# Editing a minibinder against an AbiEii toxin

The surface this binder covers has two characters. One end offers aromatic and aliphatic side chains, the other is rich in lysine and arginine, and a loop bearing a leucine and a tyrosine lies between them. It belongs to the nucleotidyltransferase AbiEii, the toxin of a type IV toxin-antitoxin system from Flavobacteriales.

Target sequence: MLSKSIEQLENDYWKDEIEFPSNLVINCHKYRKIPIKDLTIEQLRLLISQKIGIEYLTELAIKKLELNILAEGDLYEGDLLQAVLSLPTEFWNEKQTEFLTLQNLVEKNSELIKTELGEKKFDRINEKIKASAQQSTVVKNK

Starting binder, 63 residues: MTPLEIITEGIKIVGLDIEPEPTLENAFRVVEEFEKQGEGNSDADADEIFARSERLLFILQMQ

Folding the sequences together gives this model.
């Protein structure tokens, strides 16, 4: 699995037919061809932010966040964390072990996140985690 | 957030002087400006609106 690209894992080979594609789209096409073990922080950030290959990539991204919660692609400090937190609650309902790991990582690193990103951004991060956790709890209790 | 809300907030945060229509061109300009400003933008909502703008650009171009 780690030696395969997203396009191989999904068995879905995109055509390069878009006229004047943005760098965003160009890079999504390119990165879907890279073995997932070889994806950089930026490549993980971009694919996850566009909901591409998230079934395979989320665990890898969380492992990167375990090493550095503020892992930075090309945009800003913590942009990988932001991409992972943008995943919908419905996805996390299917990936509860990974969600609990993410929640614990943010809690464990709370002071670092507040110091480096500021209290307002930290509060936004916690709001996203709380929202996903509350919806998951409601679904399970029904 | 609606595409209009995303573009409106993006234009405001990055300081563009354009009409807030959720077009491919406006999404390009907003995302491009966010990339130029990077961590220099101190608006607390910048990270979220940037992420939503990037998503909108992707959707509009892949249609």
């Amino acid at each position: 699995m780690l030696s395969k690209s997203i396009e191989q894992l999904e068995n879905d080979y995109w055509k390069d037919e878009i006229e004047f594609p943005s760098n965003l789209v160009i890079n999504c096409h390119k990165y879907r061809k890279i073995p997932i073990k070889d994806l950089t922080i930026e490549q993980l950030r971009l694919l996850i932010s566009q909901k591409i290959g998230i079934e395979y990539l989320t665990e890898l991204a969380i492992k990167k966040l375990e090493l550095n919660i503020l892992a930075e692609g090309d945009l800003y400090e913590g942009d990988l964390l932001q991409a992972v937190l943008s995943l919908p609650t419905e996805f996390w309902n299917e990936k509860q072990t990974e969600f609990l790991t993410l929640q614990n990582l943010v809690e464990k690193n709370s002071e670092l996140i507040k110091t480096e990103l500021g209290e307002k951004k930290f509060d936004r991060i916690n709001e996203k985690i709380k929202a996903s956790a509350q919806q998951s709890t409601v679904v399970k209790n029904k | 957030m609606t595409p209009l809300e995303i573009i409106t907030e993006g234009i405001k945060i990055v300081g563009l002087d354009i009409e807030p229509e959720p077009t491919l061109e406006n999404a390009f300009r907003v995302v491009e400006e966010f990339e130029k400003q990077g961590e220099g933008n101190s608006d607390a909502d910048a990270d979220e609106i940037f992420a939503r703008s990037e998503r909108l650009l992707f959707i509009l171009q892949m249609q």

All structures and binding effects here are computed, so experiments might show something different. Each mutant is compared with the reference, the best design so far, which is initially the starting binder.

## E48L

E48L is predicted to be strongly affinity-reducing. Glu48, in the binder's third helix, hydrogen-bonds to target Gln82 and forms a salt bridge with target Lys128. Leucine can do neither, which may explain why the mutant has no reliable modelled placement.

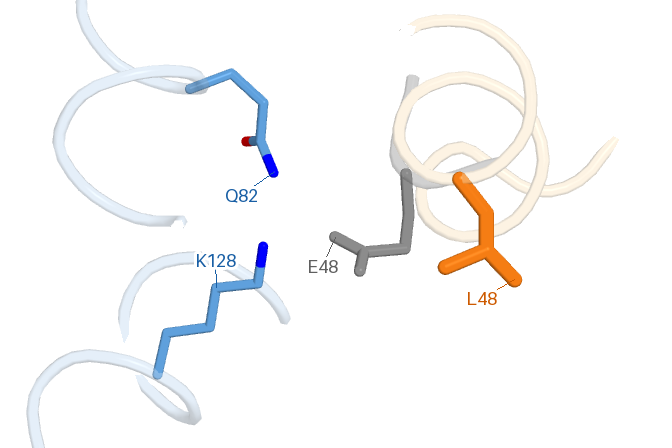
E48L beside Gln82 and Lys128, with the old side chain gray, the new one orange and the target residues blue. Each close-up shows one of several predicted models, with close polar atoms joined by dashes; a bond that most other predictions lack is treated as absent in the text.

## L57N

The computed binding outlook for L57N is negative. Binder Leu57, also in helix 3, rests against target Leu24. The mutant's position is uncertain, but a polar amide is probably a poor partner for that hydrocarbon side chain.

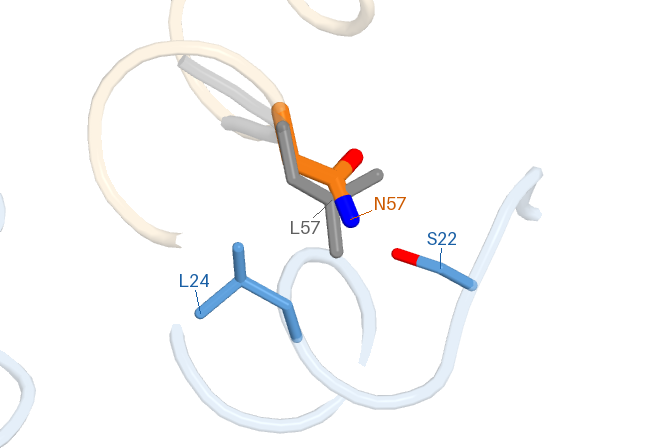
L57N with target Ser22 and Leu24.

## E54Y

E54Y is expected to render the binder far less potent at binding than the reference. In helix 3, Glu54 touches target Leu24 and pairs with target Arg45. Tyrosine removes the charge and adds a bulky ring; without a dependable structure, those possible costs cannot be separated.

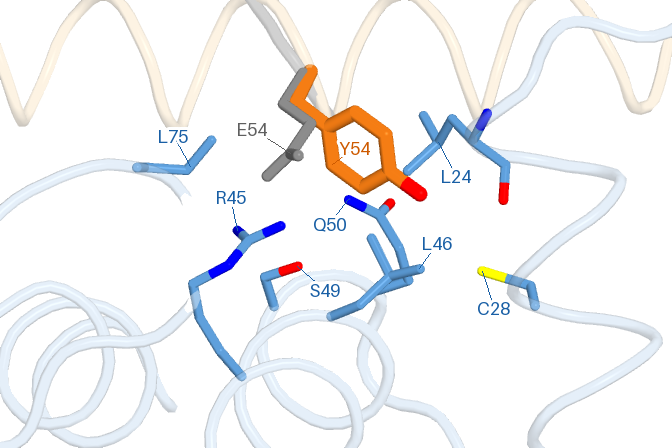
E54Y laid onto the reference pose, among target residues including Leu24 and Arg45.

## E48G

The binder with E48G underperforms the reference in prediction, and its docking is unresolved. Like leucine, glycine cannot replace the bonds to target Gln82 and Lys128, suggesting that the missing carboxylate matters in both cases.

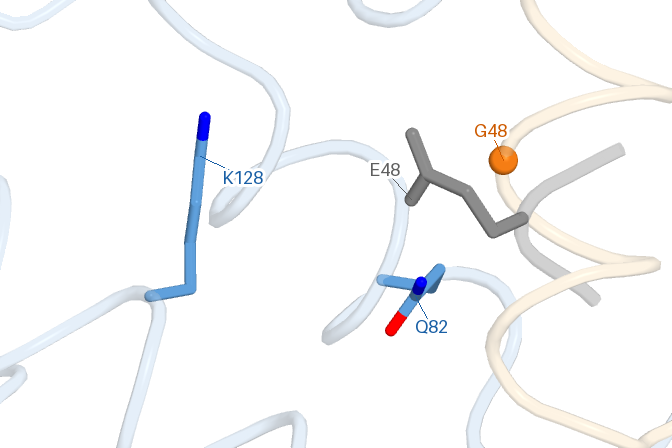
E48G with target Gln82 and Lys128.

## D47Q

In modelled binding, the D47Q mutant is greatly improved, and it becomes the reference. Asp47 in helix 3 lies against target Tyr76 and forms a salt bridge with target Lys121. Glutamine keeps the tyrosine contact and hydrogen-bonds to the lysine. Nearby, binder Asp43 and Asp45 gain salt bridges to target Lys120, and binder Ala44 reaches Lys121.

In exchange, binder Glu39 loses its hydrogen bond to the backbone of target Glu77, and binder Phe50 leaves Tyr76. A neutral amide may be easier to bury beside the ring, while letting the neighbouring acids settle against the target's basic patch.

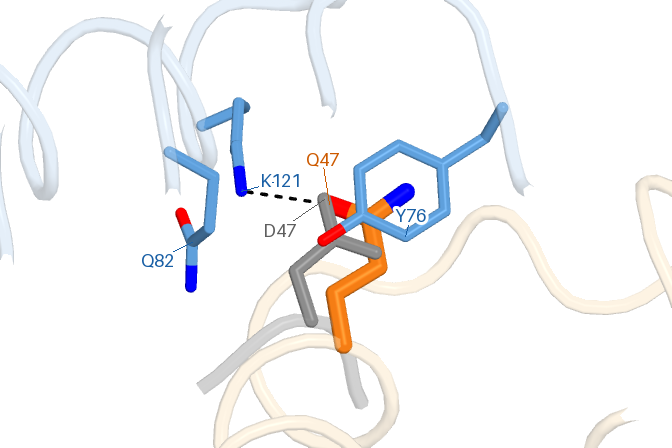
D47Q with target Tyr76, Gln82 and Lys121.

## A44W

Introducing A44W is predicted to lower binding sharply. Ala44 in helix 3 sits against target Lys120 and Lys121. Tryptophan also reaches target Arg124, but binder Asp45 loses its salt bridge to Lys120. The large ring seems to disturb charge pairing worth more than the added contact.

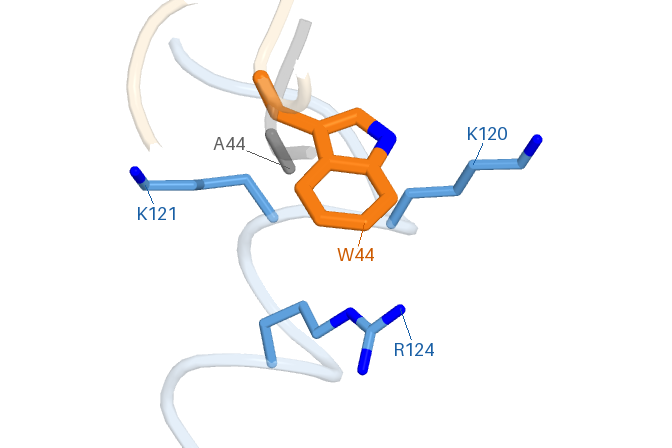
A44W with target Lys120, Lys121 and Arg124.

## R55Q

R55Q is computed to be strongly affinity-reducing. Arg55 in helix 3 lies along target Gln50 and hydrogen-bonds to both its side chain and its backbone, despite the like charge of target Lys51 nearby. Glutamine bonds instead to the backbone of target Ser49, and binder Glu54 loses touch with target Leu24. Relieving the repulsion apparently cannot repay the lost hold on Gln50.

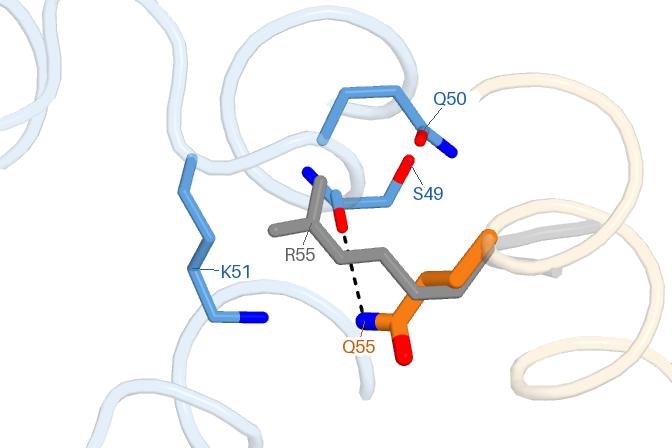
R55Q with target Ser49, Gln50 and Lys51.

## F58Y

The predicted outlook for F58Y is strongly negative. Phe58 in helix 3 nestles among target Leu24, Cys28, Gln50 and Ile52. Tyrosine keeps the same neighbours, so the contacts do not explain the result. One possibility is the cost of burying a hydroxyl without a hydrogen-bond partner.

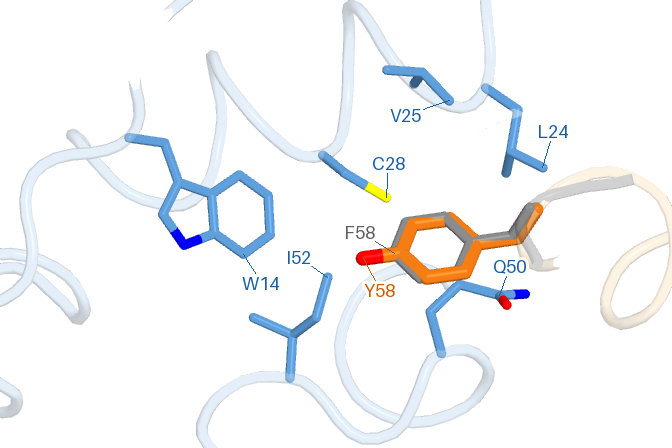
F58Y among target residues including Leu24, Cys28, Gln50 and Ile52.

## Q61R

Q61R is expected to leave the binder far less potent at binding. Late in helix 3, Gln61 fits against target Ile18, Pro21, Ser22 and Val25, hydrogen-bonding to the target backbone at Phe20 and Ser22 and to the serine hydroxyl. Arginine may be too long or too charged for this niche, though no trustworthy structure emerges to show it.

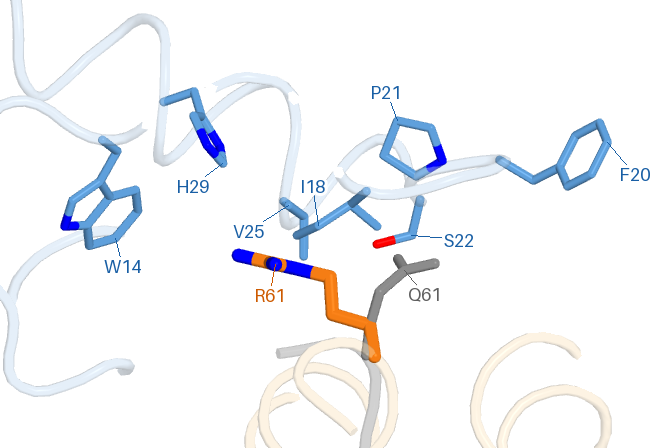
Q61R laid onto the reference pose, near target Ile18, Phe20, Pro21, Ser22 and Val25.

## A44M

The binder with A44M falls short of the reference in computed binding. Methionine extends alanine's contacts to target Arg124, which also gains a salt bridge from binder Glu48. However, binder Asp43 and Asp45 both lose their pairing with target Lys120. As with tryptophan, bulk appears to interfere around that lysine.

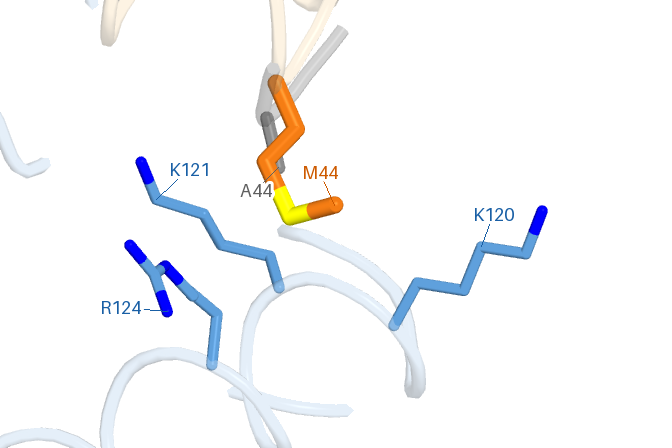
A44M with target Lys120, Lys121 and Arg124.

## F28G

In predicted binding, the F28G mutant is improved, and the edit joins D47Q in the reference. Phe28, in the binder's second helix, touches target Ser22, whereas glycine makes no lasting contact. No new interaction accounts for the gain; perhaps the ring crowds this edge of the interface.

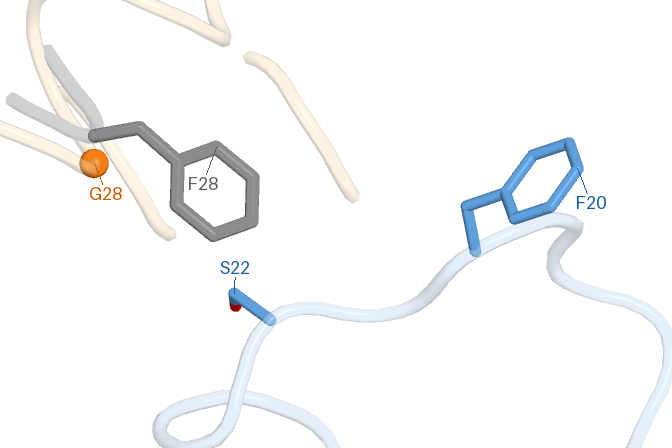
F28G with target Phe20 and Ser22.

## Q61S

Introducing Q61S is expected to leave binding roughly intact, and the edit is not carried forward. Serine still touches target Pro21 and Val25 and hydrogen-bonds to Ser22, but gives up glutamine's backbone bonds. Target Ile18 loses contact with both this position and binder Met62, while binder Phe34 meets target Tyr76. Set beside Q61R, this suggests that fit matters more here than the full hydrogen-bond network.

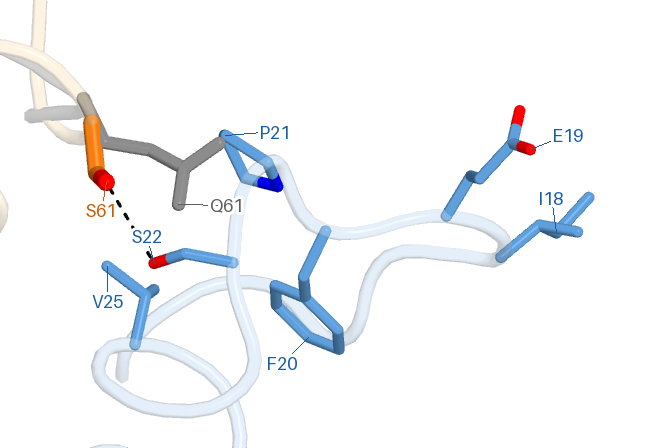
Q61S with target Ile18 through Ser22, and Val25.

## E48R

E48R is modelled as strongly affinity-reducing, with no well-defined complex. It replaces the acid that engages target Gln82 and Lys128 with a positive charge, which the lysine and nearby target Arg124 would probably repel.

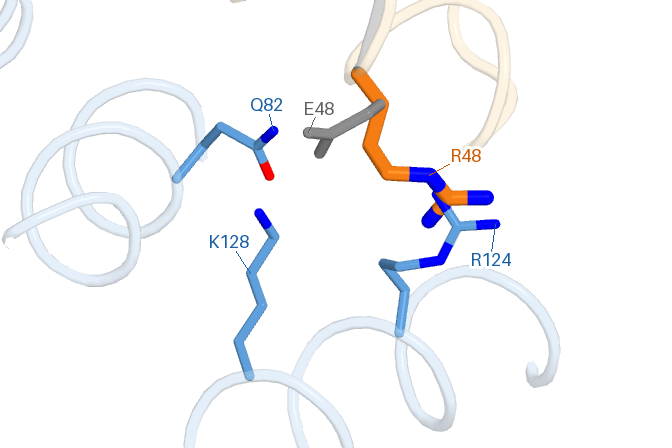
E48R laid onto the reference pose, with target Gln82, Arg124 and Lys128.

## M62I

For M62I, the computed outlook is very unfavorable. Met62, near the binder's C terminus, lies against target Trp14, Ile18 and Val25. Isoleucine is also hydrophobic, yet maintains none of these contacts. Its shorter, branched side chain seems to lack the necessary reach and flexibility.

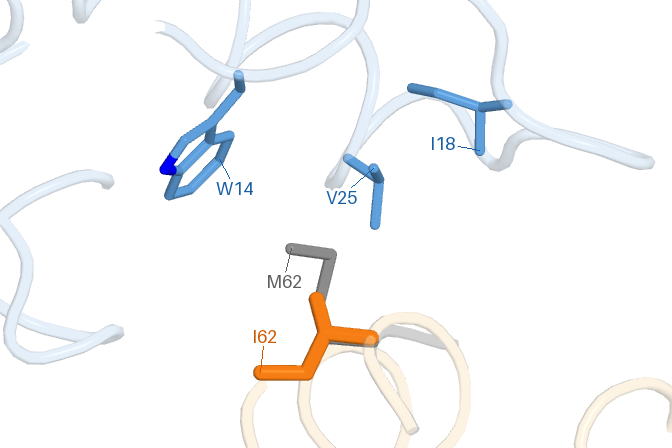
M62I with target Trp14, Ile18 and Val25.

## E39I

E39I is predicted to make the binder more potent at binding, and it enters the reference. Glu39, in the loop before helix 3, has no persistent target contact in the outgoing reference, whereas isoleucine settles against target Tyr76. Binder Asn41 and Ser42 gain hydrogen bonds to the target backbone at Glu77 and Leu117, respectively, although binder Asp43 loses its salt bridge to target Lys120. A hydrophobic anchor plausibly helps seat the whole loop.

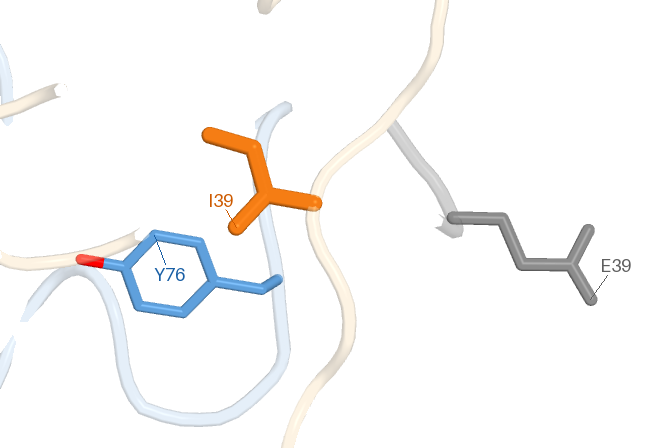
E39I with target Tyr76, the old binder laid onto the new pose.

## R55L

The binder with R55L is predicted to trail the reference by a wide margin, and it cannot be placed reliably. Leucine's side chain cannot supply arginine's hydrogen bonds to target Gln50. Glutamine loses them too, which points to a shared cause.

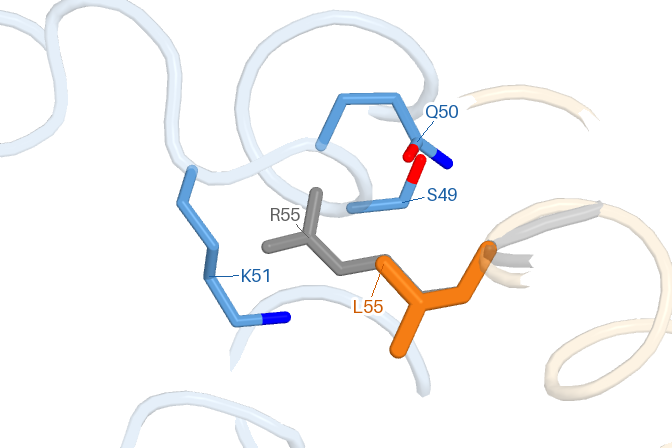
R55L laid onto the reference pose, with target Ser49, Gln50 and Lys51.

## The best design: F28G/E39I/D47Q

The best design carries F28G/E39I/D47Q. Its predicted binding is far better than the starting binder's, and its interface is modelled with confidence.

Final sequence: MTPLEIITEGIKIVGLDIEPEPTLENAGRVVEEFEKQGIGNSDADAQEIFARSERLLFILQMQ

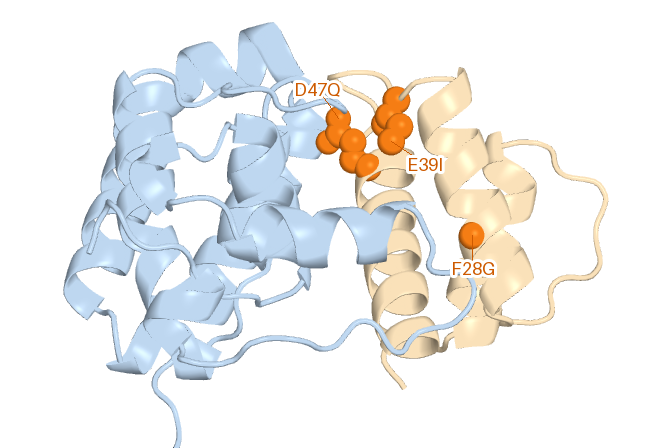
The whole final complex, with the target pale blue, the binder pale orange and the side chains that differ from the start as orange spheres.

## What this target wants from a binder

The predictions favor an interface carried by the binder's third helix. Facing the basic patch, they favor an acid at position 48, a small residue at 44 and neutral glutamine over aspartate at 47, with binder Asp45 paired to target Lys120 and Arg124. Further along, they favor binder Glu54 opposite target Arg45, and binder Arg55 bonded to target Gln50.

At the hydrophobic end, the preferred binder residues are Leu57, Phe58 and a flexible Met62, with either glutamine or serine at 61. Outside that helix, isoleucine at 39 suits target Tyr76, and glycine fares better than phenylalanine at 28.

The binder changes to avoid, by these predictions, are bulk at 44, loss of the charged side chains at 48, 54 or 55, added polarity at 57 or 58, arginine at 61 and branched isoleucine at 62.